# Tuning a nanobody against ribosome hibernation promoting factor

A tyrosine near the start of a long helix, with an aspartate just ahead of it and another a turn beyond, marks one face of the ribosome hibernation promoting factor from Myxococcota. This protein was the target for a nanobody (VHH), which a script mutated step by step, always working from the current lead.

Target sequence, possibly a single domain: MEIQHTAKDFELTDAIRGYAEEKFGKACSQLDGFSGIRLHLTYEQIGHSNHGDNQGCTAILFVPNSEPLKAEEATSDLYATIDAAAKDIERQVRRYREKHIERQQRGG

Starting nanobody: QVQLQESGGGLVQAGGSLRLSCAASGNTDSIYFMGWYRQAPGKEREFVAGIREGGIDYADSVKGRFTISRDNAKNTVYLQMNSLKPEDTAVYYCAAPEPNSNTEYWGQGTQVTVSS

Backbone model:
């Protein structure tokens, strides 16, 4: 899976980038057999320079035969923001995978 | 302004244990994340474990074997590495990004070598 990182108005640290790649790689692991999967991650310091929920992350996952899957999160801790965005993407990937392959194992 | 110093690396037989330390000097309460990364020769640096006020995360390859912890009084993060495998052989680095900022610091690294 190709992962593109874009940081608005700041430079993404290597530590954060490596963390994000691990978390989103895991979140999208149900798509490992798919071709044409691309993930765009956008990071933003929102409005309140040093306070509040100023660490934003937008994840846009491009998948075959569907609208992109999108997560938007913001907290005061970019690592927590990445966790939340990755968890949201994971939930959407599960639903996408079920629809795409019509799994017989959709046991309620 | 922040200096990171790793220690505790060495040579160990497979199945053995090591405890790494990362001490931060010049540290303030503004450091909200400290993490361990590793790099084997010819490979890219990879995430191992991270700790912040909101939680702890591990790479899948080390989950259940490695434990990260923090001593806030000493501004030190520890990585307890159990059930070591030859695949864990690498230079281990710690990182501490500044809170609400895009600045980061890396330590100089400590070598871990696991013999079979």
């Amino acid at each position: 899976m190709e992962i593109q990182h874009t940081a608005k108005d700041f430079e993404l640290t290597d530590a954060i980038r490596g963390y994000a790649e691990e978390k989103f790689g895991k979140a999208c692991s149900q798509l490992d057999g798919f071709s044409g999967i691309r993930l765009h991650l956008t990071y933003e310091q929102i409005g309140h320079s040093n306070h509040g929920d100023n660490q934003g992350c937008t994840a846009i996952l491009f998948v075959p035969n569907s609208e992109p899957l999108k997560a938007e999160e913001a907290t005061s801790d970019l690592y927590a923001t990445i966790d939340a965005a990755a968890k949201d993407i994971e939930r959407q990937v599960r639903r996408y995978r079920e629809k795409h392959i019509e799994r017989q194992q959709r046991g309620g | 302004q922040v200096q990171l110093q790793e220690s505790g690396g060495g040579l160990v037989q497979a199945g053995g244990s090591l405890r790494l330390s990362c001490a931060a000097s010049g540290n303030t309460d503004s450091i909200y994340f400290m993490g361990w990364y590793r790099q084997a020769p010819g490979k890219e640096r990879e995430f191992v474990a991270g700790i912040r006020e909101g939680g702890i995360d591990y790479a899948d390859s080390v989950k259940g074997r490695f434990t990260i912890s923090r001593d806030n009084a000493k501004n030190t993060v520890y990585l307890q590495m159990n059930s070591l495998k030859p695949e864990d052989t690498a230079v281990y680095y710690c990182a501490a990004p500044e809170p609400n900022s895009n600045t980061e610091y890396w330590g100089q690294g400590t070598q871990v070598t696991v013999s079979s």

Nothing here was measured: the structures were predicted, and each effect was judged by comparing how the modelled interfaces rated. Positions are counted sequentially along each chain, not by an antibody numbering scheme, and every mutation is in the nanobody.

## 1. P to I at position 97

Changing P to I at position 97, in CDR3, ranked worse than the starting design. Isoleucine frees the backbone from proline's ring and adds greasy bulk. Neither version could be placed reliably on the target, so no contact explained the drop.

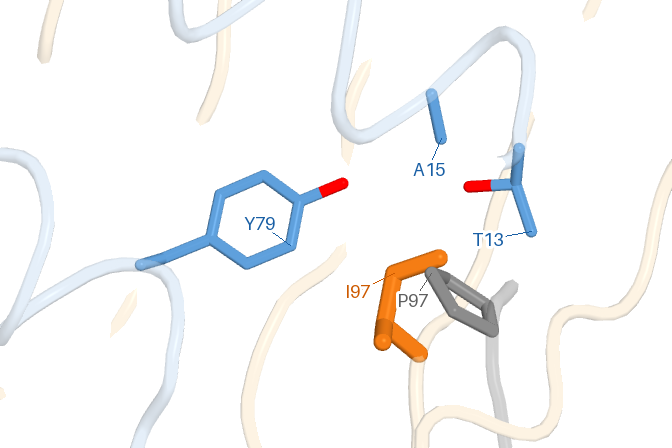
P to I at position 97 near target T13, A15 and Y79, with the old side chain gray, the new one orange and target residues blue. In every panel, a dashed line is a polar contact in that particular model; only those that persist from model to model count as bonds in the text.

## 2. Y to W at position 58, P to I at position 97

Pairing Y to W at position 58 in CDR2 with P to I at position 97 underperformed in silico. The larger aromatic ring did not rescue the isoleucine variant, and its position on the target stayed uncertain.

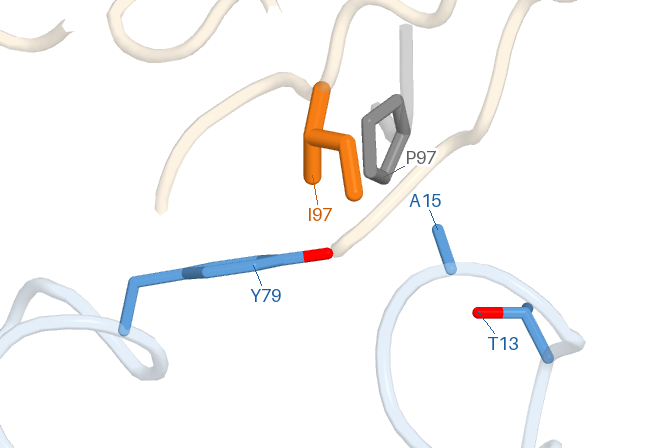
P to I at position 97, with target T13, A15 and Y79.

## 3. R to Y at position 52, N to R at position 102

R to Y at position 52 and N to R at position 102 were together computed to be unfavorable. In effect, a positive charge moved from CDR2 to CDR3. Without a trustworthy complex, neither mutation could be singled out.

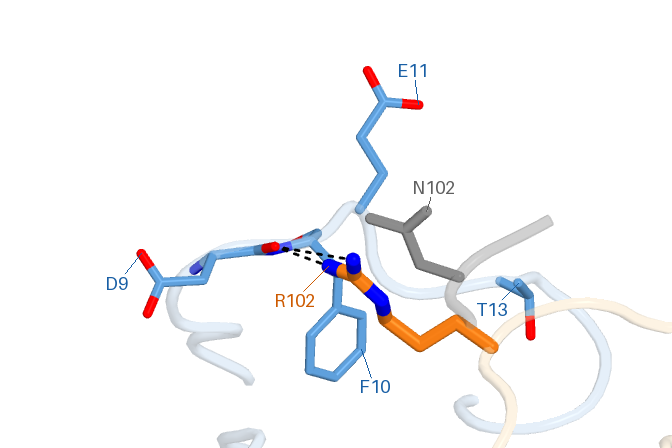
N to R at position 102, beside target D9, F10, E11 and T13.

## 4. E to Y at position 104

With E to Y at position 104, the design ranked about the same. Trading a CDR3 acid for an aromatic ring left the docking unresolved, and the starting sequence remained the current lead.

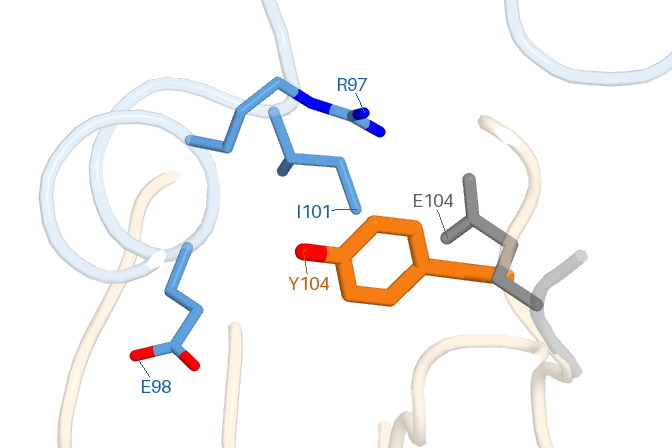
E to Y at position 104, with the old binder laid onto the new pose near target R97, E98 and I101.

## 5. S to G at position 101, E to D at position 104

Predicted binding was stronger after S to G at position 101 and E to D at position 104, and both were kept. A credible complex now emerged. Nanobody D104 hydrogen bonded to target T13 and to the backbone of D14 and A15, while resting against T13 and A15. G101 lightly brushed the target around F10, T13 and L78.

Target D14 and A15 begin a helix, where exposed backbone NH groups welcome a carboxylate. The shorter acid may have reached them neatly while glycine let the loop bend, but the two were not tested separately.

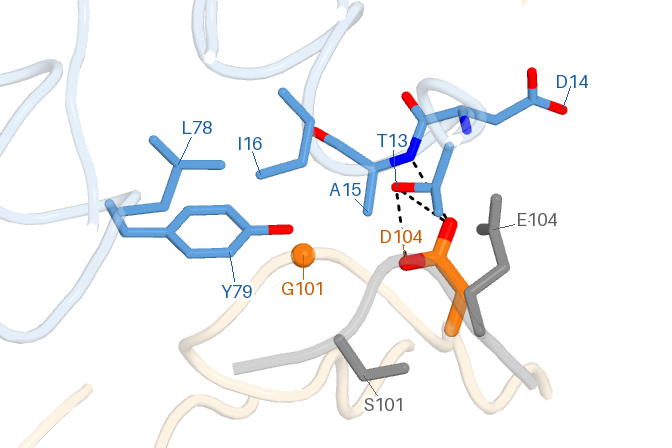
E to D at position 104 and S to G at position 101, with target T13, D14, A15, I16, L78 and Y79.

## 6. P to I at position 99, N to E at position 100

The combination of P to I at position 99 and N to E at position 100 ranked far worse. In the current lead, nanobody P99 lay against target D77 and made a backbone-to-backbone hydrogen bond with L78, while N100 grazed Q45, Q55 and L78. With both CDR3 residues replaced, the complex was no longer predicted with confidence.

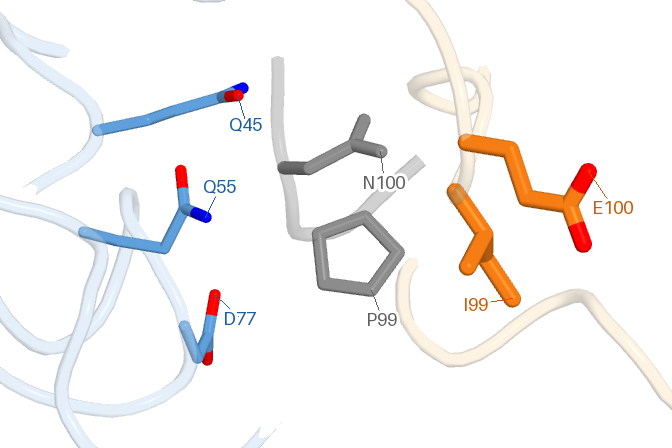
P to I at position 99 and N to E at position 100, laid onto the earlier design's pose by target Q45, Q55 and D77.

## 7. P to I at position 99

On its own, P to I at position 99 was also computed to be strongly unfavorable. The docking again became uncertain, so the glutamate of step 6 was not needed for that collapse. Isoleucine branches close to the backbone, which perhaps disturbed the loop's pairing with target L78.

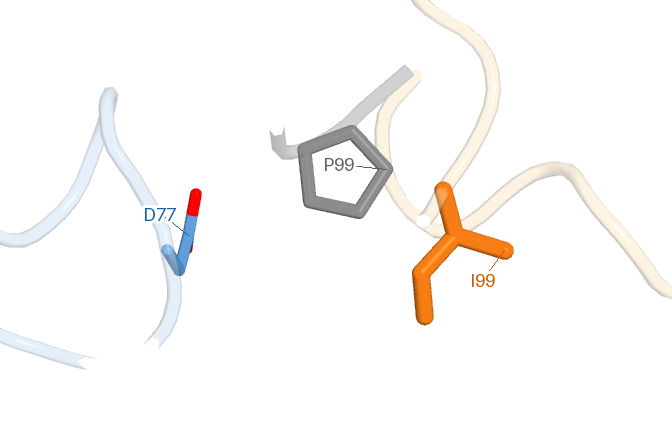
P to I at position 99, laid onto the earlier design's pose next to target D77.

## 8. N to T at position 102

N to T at position 102 outperformed the current lead in silico by a wide margin and was carried forward. The asparagine had hydrogen bonded to target Q45, whereas the threonine only skimmed F10, T13 and Q45. These contacts did not explain so large a gain, though a compact side chain may have suited the shape of CDR3.

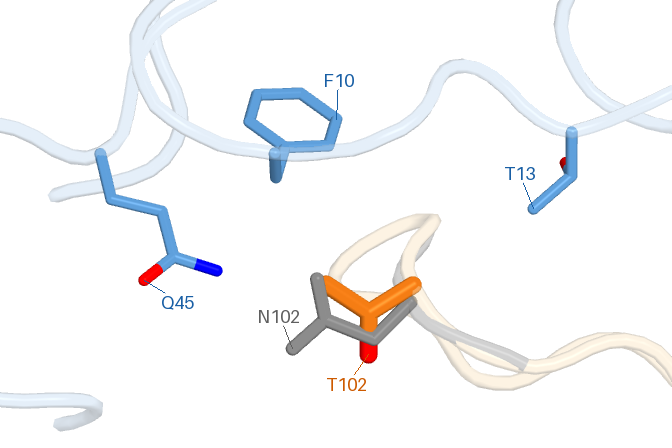
N to T at position 102, with target F10, T13 and Q45.

## 9. N to A at position 100

Predicted binding was much weaker with N to A at position 100. The asparagine's light contacts with target Q45, Q55 and L78 gave way to a faint one with N50. Nanobody A59 also lost its contact with target E22, as did P99 with D77. Changes that far apart suggested that the whole nanobody had shifted.

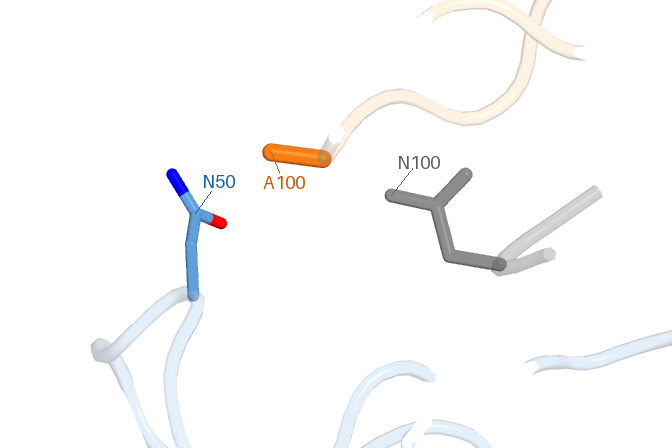
N to A at position 100, with the old binder laid onto the new pose near target N50.

## 10. P to G at position 97

P to G at position 97 was computed to be favorable and joined the current lead. Proline had pressed against target A15 and Y79, while glycine hardly reached Y79. Elsewhere, nanobody R52 settled against target A80, T102 met F10, and the G101 backbone hydrogen bonded to T13, although D104 lost its own bond to T13. Removing the ring probably gave the loop room to reseat.

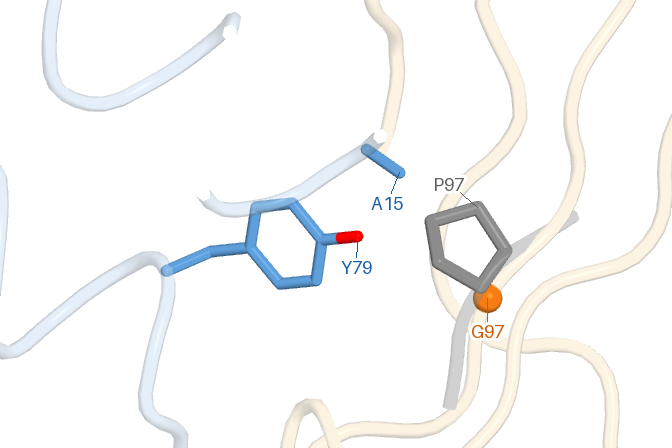
P to G at position 97, with target A15 and Y79.

## 11. D to L at position 57, G to V at position 97

Making D to L at position 57 together with G to V at position 97 ranked far worse. Nanobody D57, in CDR2, had formed a hydrogen bond with target Y19 and a salt bridge with K23. Leucine could make neither and simply leaned on Y19 and Y79. Valine made only glancing contacts with target T13, A15 and Y79, and two nanobody contacts disappeared, R52 with A80 and P99 with D77. Lost polar bonds, added bulk or both could have been responsible.

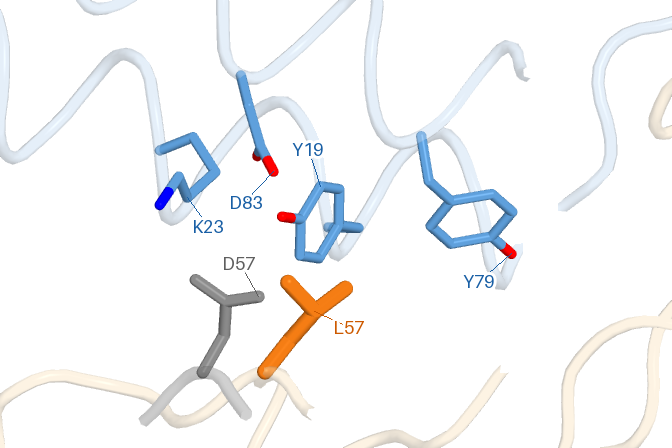
D to L at position 57, among target Y19, K23, Y79 and D83.

## 12. P to F at position 99

P to F at position 99 left predicted binding essentially unchanged and was not kept. Phenylalanine gave up the contact with target D77 but preserved the backbone bond to L78, and nanobody D57 moved against target K23. Proline was therefore not essential in this background. Phenylalanine branches farther from the backbone than isoleucine, which may be why it was tolerated.

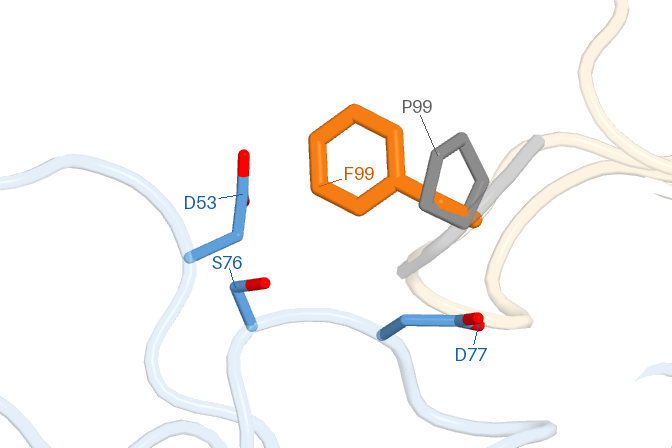
P to F at position 99, with target D53, S76 and D77.

## 13. G to L at position 97, D to E at position 104

G to L at position 97 plus D to E at position 104 underperformed badly in silico. Nanobody G97 had sat just within reach of target Y79, and D104 had bonded to the backbone of D14 and A15. The variant had no dependable placement. Crowding at 97 and an overlong acid at 104 were both plausible causes.

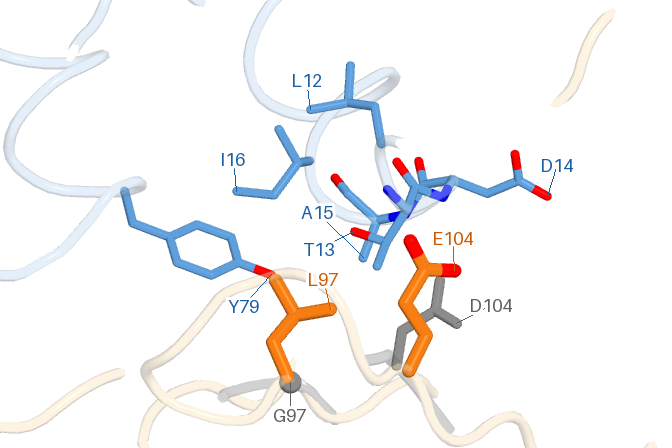
D to E at position 104 and G to L at position 97, laid onto the earlier design's pose by target L12 through I16 and Y79.

## 14. D to R at position 57

Predicted binding fell sharply with D to R at position 57. The aspartate had paired with target K23 while tolerating the nearby acid D83. Arginine reversed this arrangement, bridging to D83 but placing a positive charge beside K23. It still touched target Y19, though without the hydrogen bond, and nanobody T102 lost contact with target F10. This single mutation suggested that satisfying Y19 and K23 mattered more than pairing with D83.

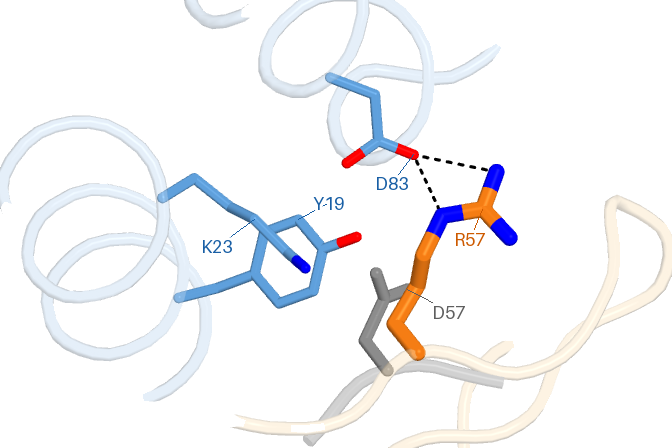
D to R at position 57, with target Y19, K23 and D83.

## 15. I to L at position 31, N to S at position 100

The design carrying I to L at position 31 and N to S at position 100 ranked level with the current lead, and neither mutation was kept. Position 31, in CDR1, had no consistent target contact in either form. Serine brushed target Q45, Q55 and L78 just as asparagine had, as might be expected at the rim of an interface.

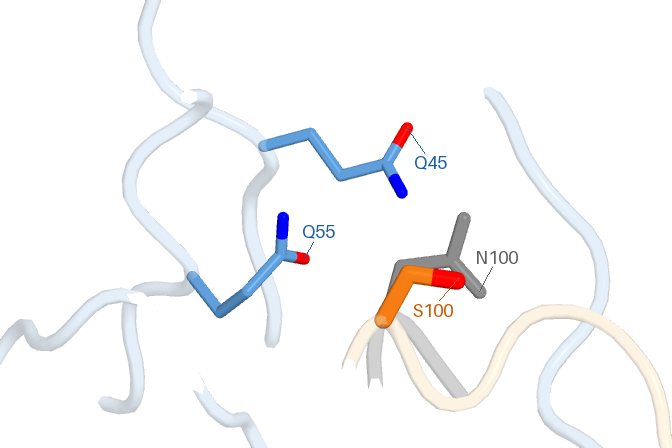
N to S at position 100, near target Q45 and Q55.

## 16. E to N at position 98, N to A at position 100

E to N at position 98 with N to A at position 100 ranked better, and this design became the current lead. Both CDR3 positions kept the same light contacts, 98 with target Y79 and 100 with Q45, Q55 and L78. Nanobody D57 gained a close contact with target K23, while P99 lost one with D77.

Removing an acid near the target's D77 and D83 may have helped, but that mutation was not isolated. Alanine at 100 had been costly in step 9, when P97 and E98 were present, so its effect apparently depended on the rest of the loop.

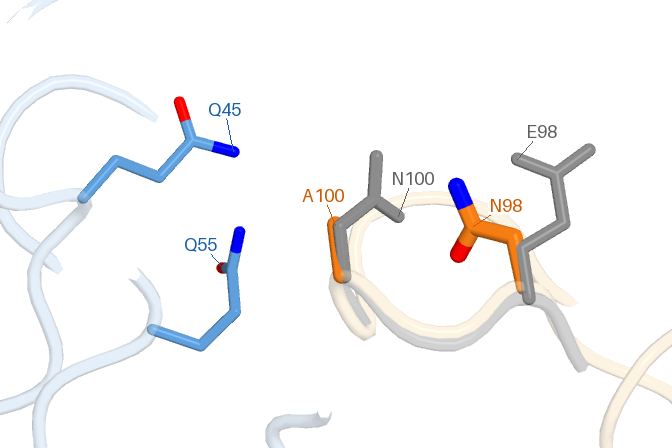
N to A at position 100 and E to N at position 98, with target Q45 and Q55.

## 17. R to F at position 52, P to M at position 99

Together, R to F at position 52 and P to M at position 99 were computed to be highly unfavorable. Nanobody R52 had formed salt bridges with target D77 and D83 while lying along Y79 and A80. Phenylalanine touched Y19 and Y79 but could not pair with either acid, and nanobody D57 no longer rested on Y19. Methionine kept the backbone bond to target L78 and added contacts with S76 and D77. The lost salt bridges were the likelier cause, although the mutations were not separated.

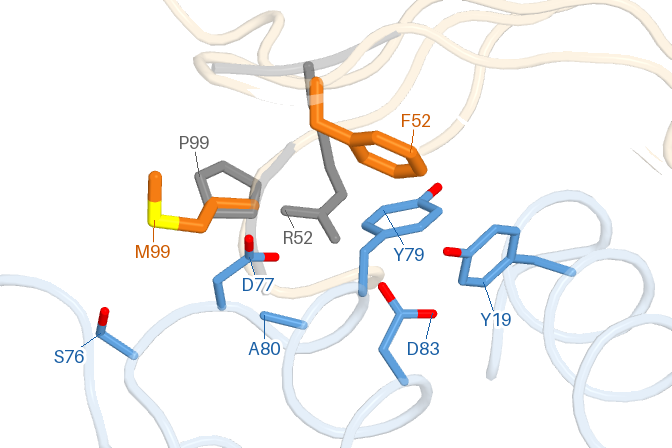
R to F at position 52 and P to M at position 99, with target Y19, S76, D77, Y79, A80 and D83.

## What this target wants from a binder

The best design came from step 16. It ranked far better than the start and had a confidently predicted interface. All its mutations lay in CDR3: P to G at 97, E to N at 98, N to A at 100, S to G at 101, N to T at 102 and E to D at 104.

Final nanobody: QVQLQESGGGLVQAGGSLRLSCAASGNTDSIYFMGWYRQAPGKEREFVAGIREGGIDYADSVKGRFTISRDNAKNTVYLQMNSLKPEDTAVYYCAAGNPAGTTDYWGQGTQVTVSS

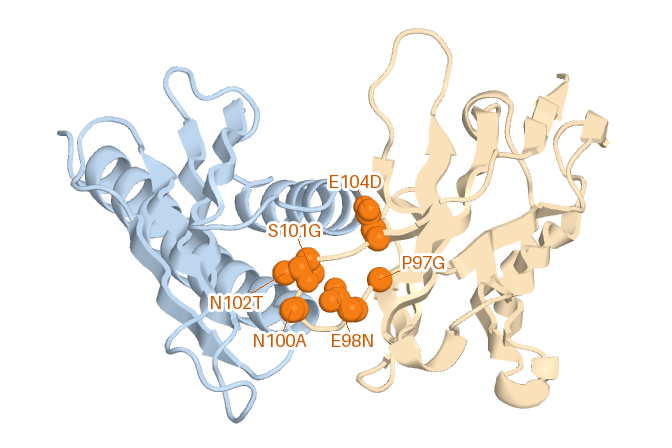
The final complex, with the target pale blue, the nanobody pale orange and side chains that differ from the start as orange spheres.

The predictions favored three polar anchors on the nanobody: arginine at 52 to bridge target D77 and D83, aspartate at 57 for Y19 and K23, and aspartate at 104 for the backbone of D14 and A15. They also favored a compact CDR3, with glycine at 97 and 101 and threonine at 102 beside target F10. Backbone bonds ran from nanobody position 99 to target L78 and from 101 to T13.

Residues that were never mutated completed the modelled interface. In CDR1, Y32 bonded to target D77 and F33 lay against Y79. Framework aromatics Y37, F47 and W106 covered the target helix from D14 to E22, with A59 also touching E22 and D60 forming a salt bridge to K26.

The predictions disfavored a positive charge at 57, isoleucine at 99, and designs that put larger aliphatic side chains at 97. Variants that traded the charge at 52 or 57 for an aromatic or greasy group also ranked worse, though each carried a second mutation.